Side-chain changes in a nanobody designed against a UPF0147 family protein

The target was a UPF0147 family protein from a Candidatus Woesearchaeota archaeon: MVGKKQVDQVIEFLSDLKEESGVPKNVKSKIQEIINSLHDRSDISIKINKALTNLEEIADDANMQSYTRTQIWNVISLLEKLAC

The starting nanobody, numbered sequentially along its chain, was: EVQLQASGGGLVQAGGSLRLSCAASGRTSDIDLYAWFRQAPGKEREFVTAILRKSGRTSYTDSVKGRFTISRDNAKNTVYLEMNSLKPEDTAVYYCATFGFIIDEDSGSIREFSYWGQGTQVTVSS

Here is the predicted structure of the unmutated complex.
């Protein structure tokens, strides 16, 4: 069961990713939207699944560098572990 | 702890093929994805390709698309890189790497990890 501590850590990972050099503006904006949704007052399981869905939407963006995509895939894998 | 042993490098003429292998041992169930990086003389290490351990989704840097294929055998905890139509520009030390997250049972803290192999030399002569 995921708690507030894990949600806060996911926010930190996403914040670090957003600020890496070479991340396109549209990807930074989507990551920020995901961070904002994790701050919502919704149930934690709902927030994790919403974040997962939103990250999957940008994971296939053709304009994203392959290394950035790999980092997003790593976070998606983390969220999948937390959703279980 | 994950240990990685890469092999399969060598000398090949342009247009040739090589197949690299990287066997993982230790806590392999924690691995979320495998990747290959390479470092040419005088250059920074660069990302080449990655594969998700569970789903098998793949990503490639543009310069290798259509020529390189990453695959994995989860039963053997091994990732492969099949390299075809090799060019002198592909000359580099190739490193396999593994990435993932561990959720600490006692603290609940999430830790990101990466483990790297020692590399295998690929040399493509013109």
């Amino acid at each position: 069961m995921v708690g507030k501590k894990q949600v806060d850590q996911v926010i930190e990972f996403l914040s670090d990713l957003k600020e890496e050099s070479g991340v396109p503006k549209n990807v930074k904006s989507k990551i920020q939207e995901i961070i904002n949704s994790l701050h919502d007052r919704s149930d934690i399981s709902i927030k994790i699944n919403k974040a997962l869905t939103n990250l999957e939407e940008i994971a296939d963006d053709a304009n994203m560098q392959s290394y950035t995509r790999t980092q997003i895939w790593n976070v998606i894998s983390l969220l999948e572990k937390l959703a279980c | 702890e994950v240990q990685l042993q890469a092999s399969g490098g060598g000398l090949v003429q342009a247009g040739g093929s090589l197949r690299l292998s990287c066997a993982a041992s230790g806590r392999t169930s924690d691995i979320d994805l495998y990747a290959w990086f390479r470092q040419a003389p005088g250059k920074e290490r660069e990302f080449v390709t990655a594969i998700l351990r569970k789903s098998g989704r793949t990503s490639y840097t543009d310069s290798v698309k259509g020529r390189f294929t990453i695959s994995r055998d989860n039963a053997k905890n091994t990732v492969y890189l099949e390299m075809n139509s090799l060019k002198p520009e592909d000359t580099a030390v190739y490193y396999c790497a593994t990435f993932g997250f561990i959720i600490d049972e006692d603290s609940g803290s999430i830790r990101e990890f990466s483990y790297w192999g020692q590399g295998t030399q690929v040399t493509v002569s013109s």

All structures and outcomes described here were computed, and remain plausible predictions untested by measurement.

1. L52V/F101W was predicted to outperform the starting design. In the binder's CDR2, V52 lay against target W73, as leucine had. In CDR3, W101 kept phenylalanine's contacts with target F13, N74, L78 and K81 and added hydrogen bonds to the side chain and backbone of N74. Those bonds may have helped, although neither change was tested alone. This variant became the template for further changes.

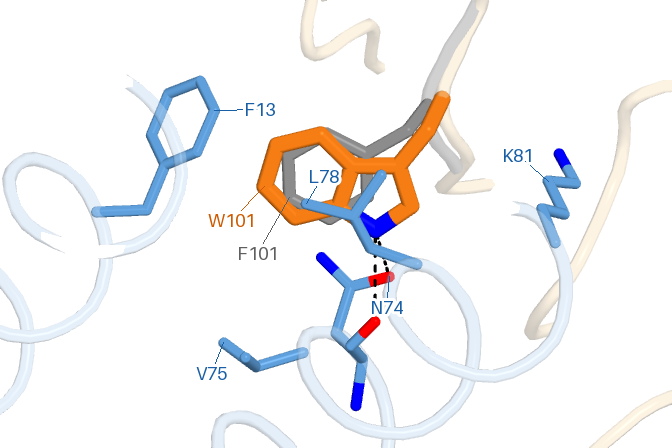
F101W beside target F13, N74, L78 and K81, with the old side chain gray, the new one orange and target residues blue. The close-ups each come from a single predicted structure, whose polar contacts are dashed; the text goes by what most predictions agree on, which may be fewer bonds.

2. Modeling suggested that, upon A50T/R57Y in CDR2, the binder lost much of its affinity. Position 50 still touched target T70, and position 57 target W73, so the contacts did not explain the loss.

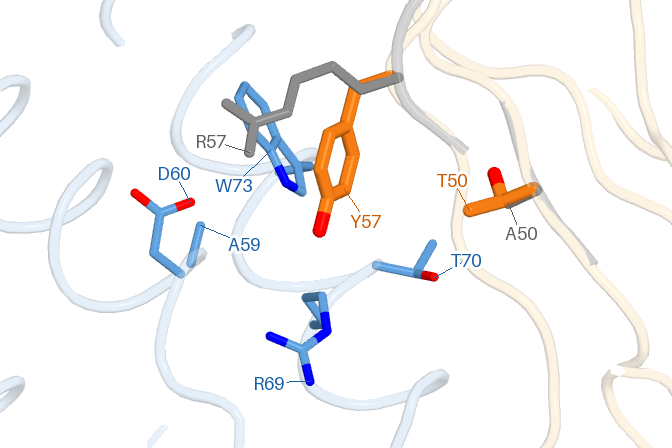
A50T/R57Y near target D60, R69, T70 and W73.

3. A50K seemed to hurt predicted binding severely. Alanine had rested against target T70, whereas lysine met W73 and hydrogen-bonded to its backbone. Binder V52 lost W73, although binder R57 gained a salt bridge to target E80. The long side chain probably disturbed a closely fitted region.

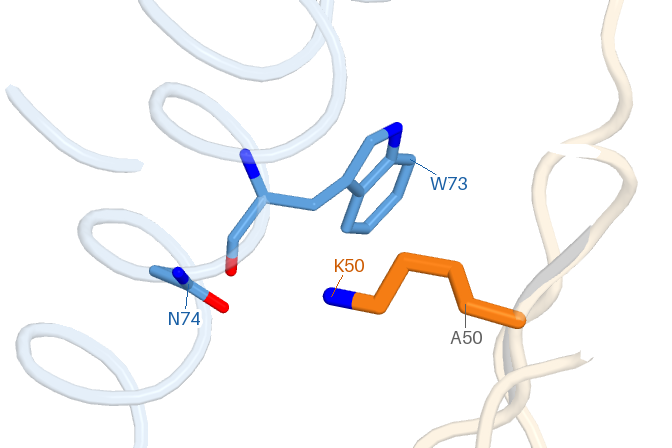
A50K near target W73 and N74, with the old binder laid onto the new pose.

4. Consider L33Y, in CDR1, which worsened modeled binding. Tyrosine kept leucine's contact with target T70, reached N74 and hydrogen-bonded to Q71. These added contacts gave no clear reason for the decline.

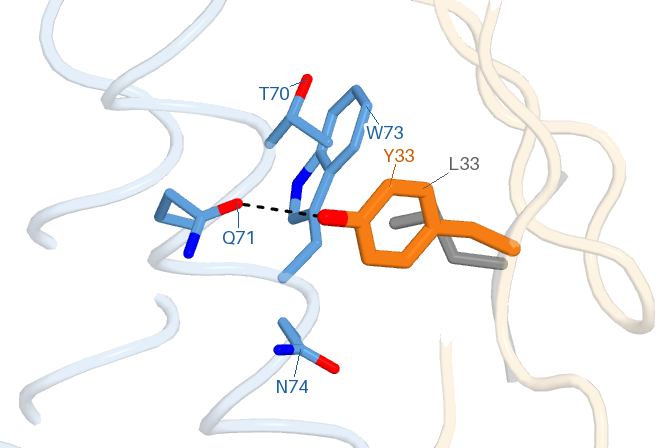
L33Y among target T70, Q71, W73 and N74.

5. The computed effect of D32K/S109T was strongly unfavorable for binding. In the template, D32 in CDR1 touched target S77 and formed a salt bridge with K81, while S109 in CDR3 only grazed the target. The variant could not be placed reliably. Repulsion between binder K32 and target K81 was a plausible cause, but the changes were not separated.

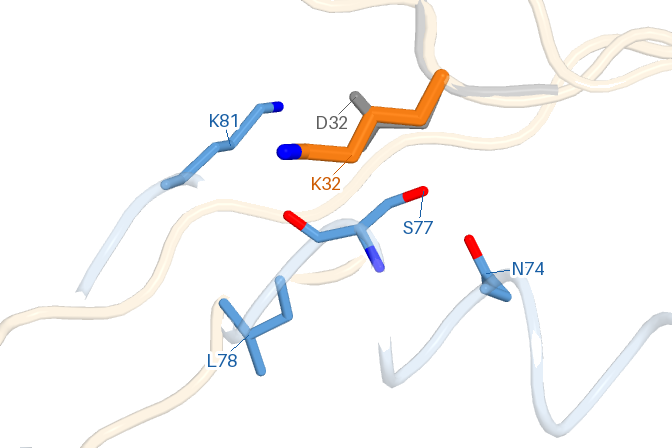
D32K near target S77 and K81, with the variant laid onto the earlier design's pose.

6. A50E was predicted to fall far short of the template. Glutamate gave up alanine's contact with target T70 and scarcely reached W73. As with A50K, binder V52 lost target W73 and binder R57 paired with target E80. Similar results from opposite charges suggested that size was the difficulty.

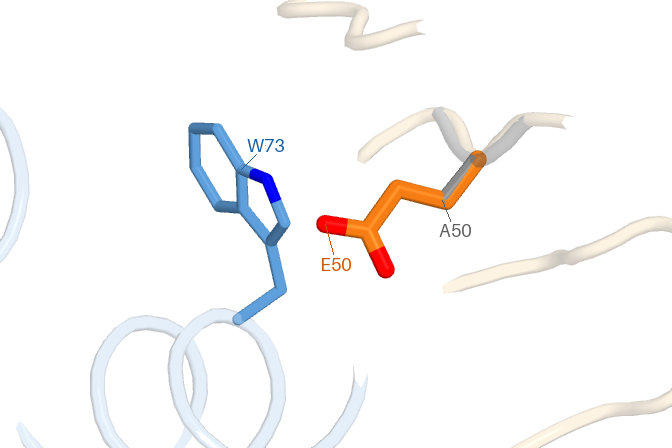
A50E beside target W73, with the old binder superimposed on the new pose.

7. Modeling suggested that, upon R57K, the binder gained affinity. Arginine had simply lain against target W73. Lysine kept that contact and formed salt bridges with target E56 and E80, apparently suiting an aromatic surface flanked by acids. The change was carried forward, making L52V/R57K/F101W the template.

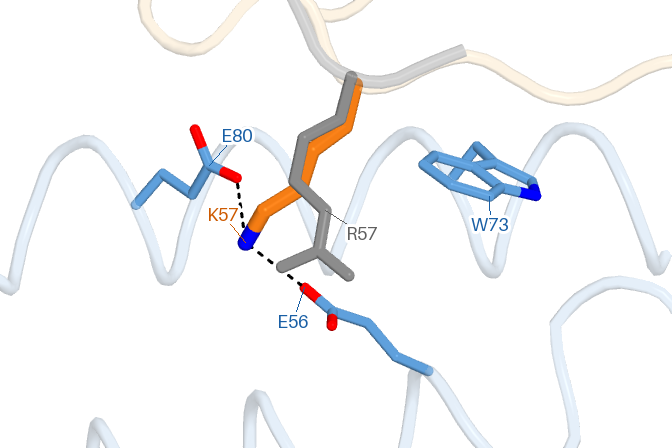
R57K with target E56, W73 and E80, the old binder laid onto the new pose.

8. S109D seemed not to matter for predicted binding. Serine had brushed target K5 and Q9, and aspartate formed a salt bridge with K5. The cost of removing water from the charges may have offset their attraction. The change was not kept.

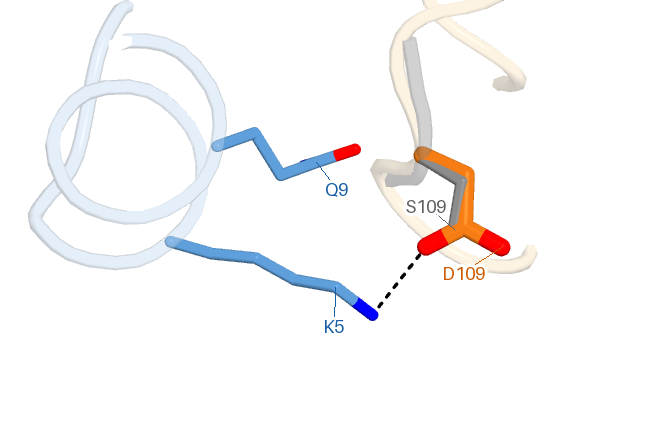
S109D beside target K5 and Q9.

9. W101V greatly worsened modeled binding. Valine retained target L78 and the backbone hydrogen bond to K81, but lost tryptophan's packing against F13 and N74 and its hydrogen bonds to N74 and S77. The binder shifted, rearranging the contacts of its framework residues F37 and F47. A small aliphatic group apparently could not replace the broad indole ring.

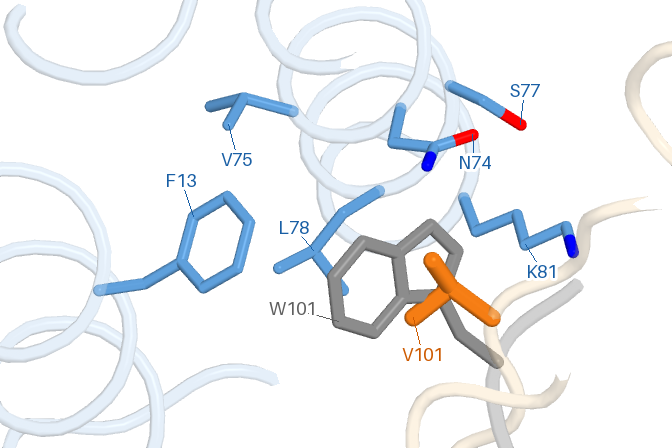
W101V among target F13, N74, S77, L78 and K81.

10. The predicted effect of I110S, in CDR3, was highly unfavorable. Isoleucine had nestled against target Q6, Q9, F13 and L78. Serine kept the backbone hydrogen bond to Q9 and added one from its side chain, which seemed poor compensation for the lost nonpolar packing.

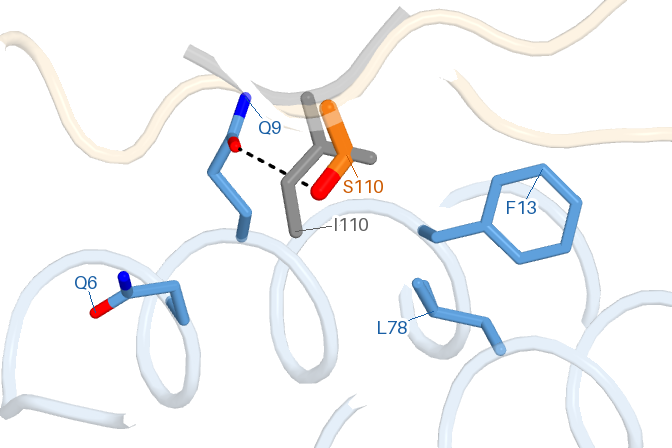
I110S among target Q6, Q9, F13 and L78.

11. T58I roughly matched the template in predicted binding and was not adopted. This CDR2 residue only skimmed the target, near W73 as threonine and near D60 and W73 as isoleucine, so little probably depended on it.

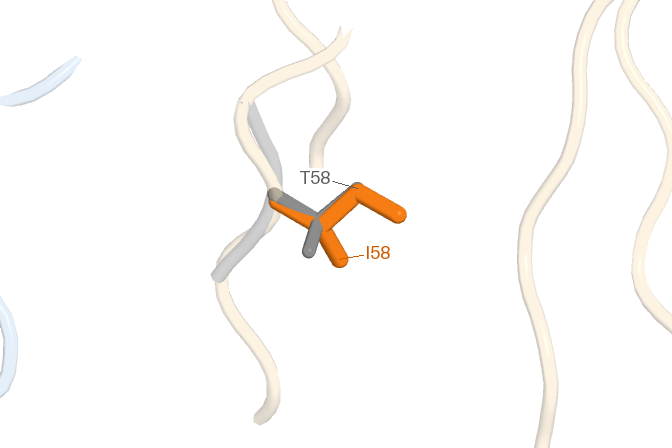
T58I, with no target residue close enough to be drawn.

12. Modeling suggested that V52P cost the binder affinity. Proline kept target W73 but exchanged S77 for E80. Binder K57 lost its contact with target W73 and its bridge to E80, and binder W101 lost a hydrogen bond to target N74. Proline's constrained backbone may have unsettled CDR2.

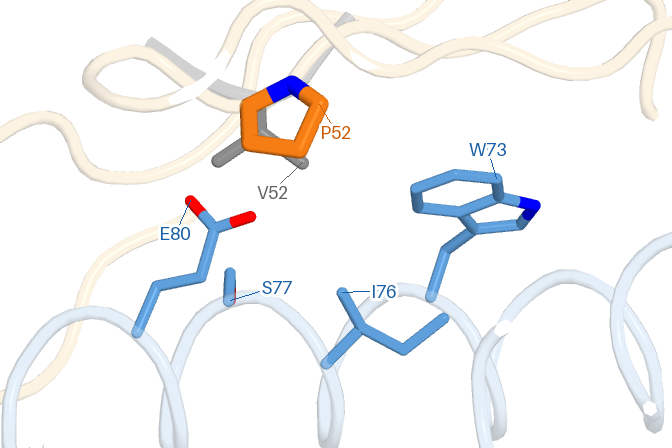
V52P near target W73, S77 and E80.

13. V52Y/E112L appeared to hurt predicted binding badly. Tyrosine held target W73 but not S77, and leucine in CDR3 forfeited glutamate's hydrogen bond to target N74. Binder S55 and K57 also lost their bonds to target E80. Crowding in CDR2, the missing carboxylate or both could have been responsible.

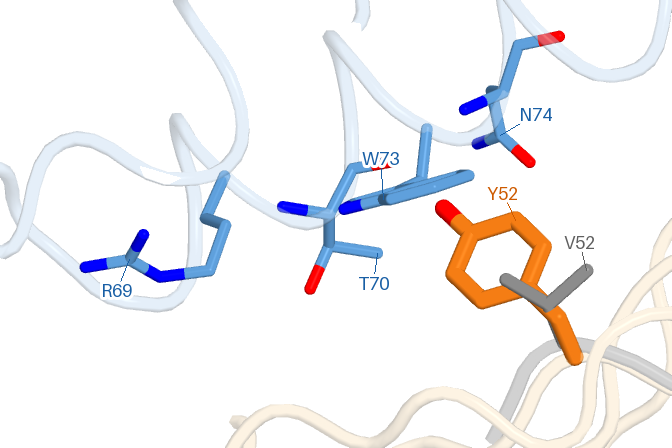
V52Y near target R69, T70, W73 and N74, with the old binder laid onto the new pose.

14. Consider F99V/I110R, which sharply weakened modeled binding. F99 in CDR3 had covered target T70 and N74, whereas valine hardly reached N74. Arginine lost the packing of binder I110 and merely grazed target Q9. Two hydrophobic side chains were replaced together, so their shares of the loss were unknown.

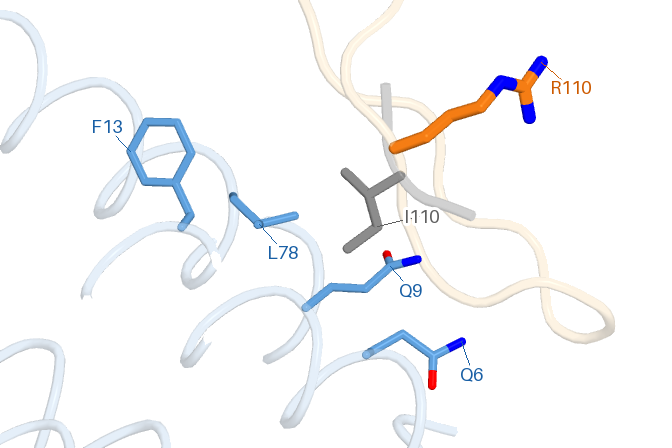
I110R near target Q6, Q9, F13 and L78.

15. The computed effect of S109R was about neutral, and serine was retained. Arginine made only glancing contact with target Q9. Tolerance of either charge suggested that this position lay at the margin of the interface.

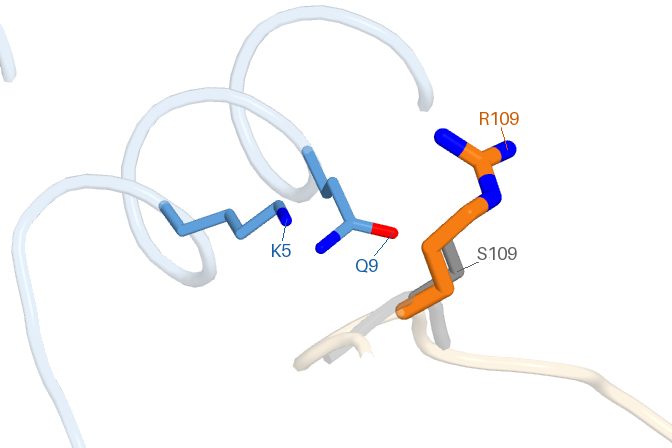
S109R beside target K5 and Q9.

16. S55D, in CDR2, was predicted to stand about level with the template and was not kept. Serine's hydrogen bond to target E80 disappeared, and aspartate found no lasting partner. Either that bond was worth little or rearranged contacts elsewhere made up for it.

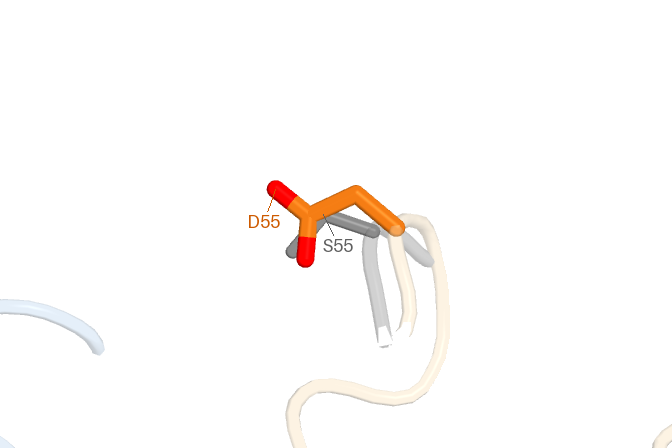
S55D, with the old binder laid onto the new pose and no target residue near enough to be drawn.

17. Modeling suggested that, upon S59V/F99H, the binder lost affinity. S59 in CDR2 had hydrogen-bonded to target D60, R69 and W73, whereas valine, lacking a hydroxyl, only leaned on S66 and R69. Histidine kept phenylalanine's contact with target N74 but not T70. Either loss could have mattered.

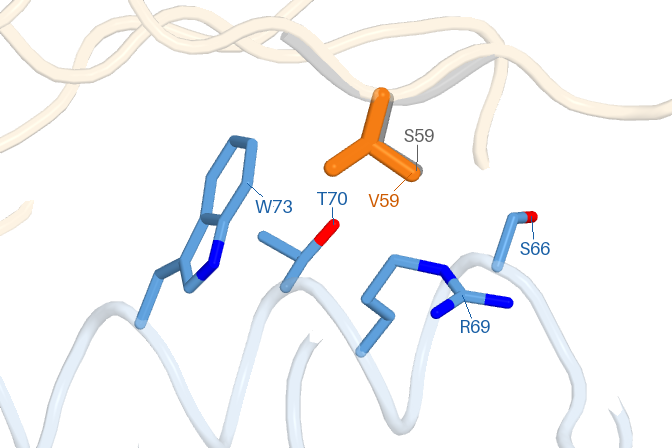
S59V among target S66, R69, T70 and W73, with the old binder superimposed on the new pose.

18. K57Y/W101G seemed to damage predicted binding severely, and no dependable pose emerged. The changes removed both the charge that had bridged target E56 and E80 and the ring that had covered target F13, N74 and L78. Both losses plausibly contributed.

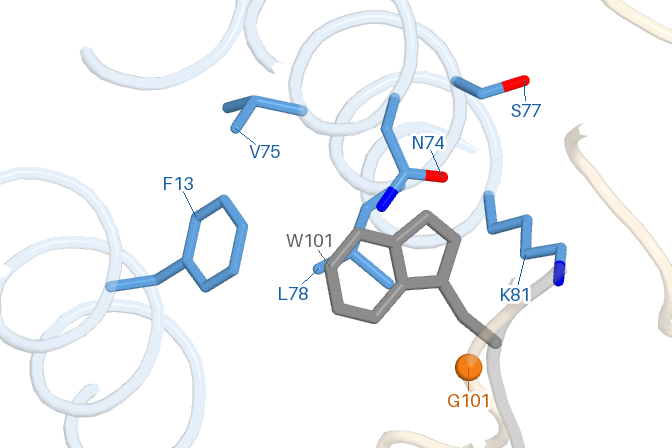
W101G with target F13, N74, S77, L78 and K81.

19. W101F/G108Y worsened modeled binding. Phenylalanine preserved the packing against target F13, N74 and L78, but not the hydrogen bonds to N74 and S77. Also in CDR3, tyrosine traded glycine's backbone hydrogen bonds to target Q6 and Q9 for contact with K5 and Q6. The decline could not be assigned to either change alone.

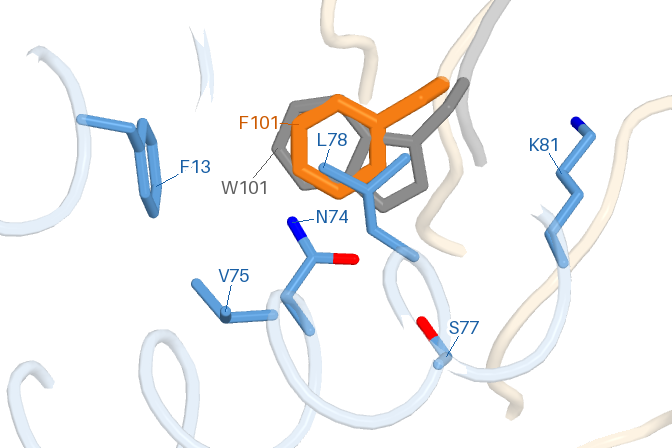
W101F among target F13, N74, S77 and L78.

The best design was variant 7, L52V/R57K/F101W, which had a confidently modeled interface and was predicted to bind far better than the starting nanobody: EVQLQASGGGLVQAGGSLRLSCAASGRTSDIDLYAWFRQAPGKEREFVTAIVRKSGKTSYTDSVKGRFTISRDNAKNTVYLEMNSLKPEDTAVYYCATFGWIIDEDSGSIREFSYWGQGTQVTVSS

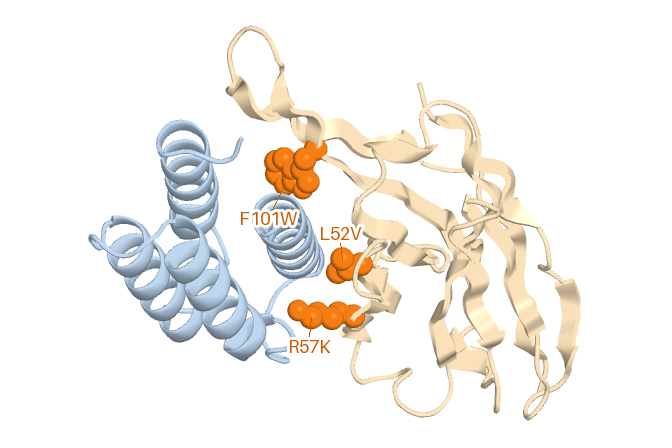
The final complex, with the target pale blue, the binder pale orange and the side chains changed by L52V/R57K/F101W as orange spheres.

The predictions favored a binder that covered target F13 and L78 with two large hydrophobic side chains from CDR3. Tryptophan at 101 supplied a broad ring together with hydrogen bonds to target N74 and S77, and isoleucine at 110 extended the packing to target Q6 and Q9. In CDR2 they favored lysine at 57, lying against target W73 and pairing with E56 and E80, along with a small alanine at 50 and valine over proline at 52. Binder D32, S59, F99, G108 and E112 also appeared worth keeping, although the evidence came only from paired changes.

The predictions argued against shrinking binder residues 101 or 110, enlarging residue 50, or placing tyrosine at 33. Binder positions 55, 58 and 109 tolerated the single changes tried. An added hydrogen bond or salt bridge did not by itself ensure better predicted binding, and in both improved variants the new polar contacts came while the changed residues kept their existing packing.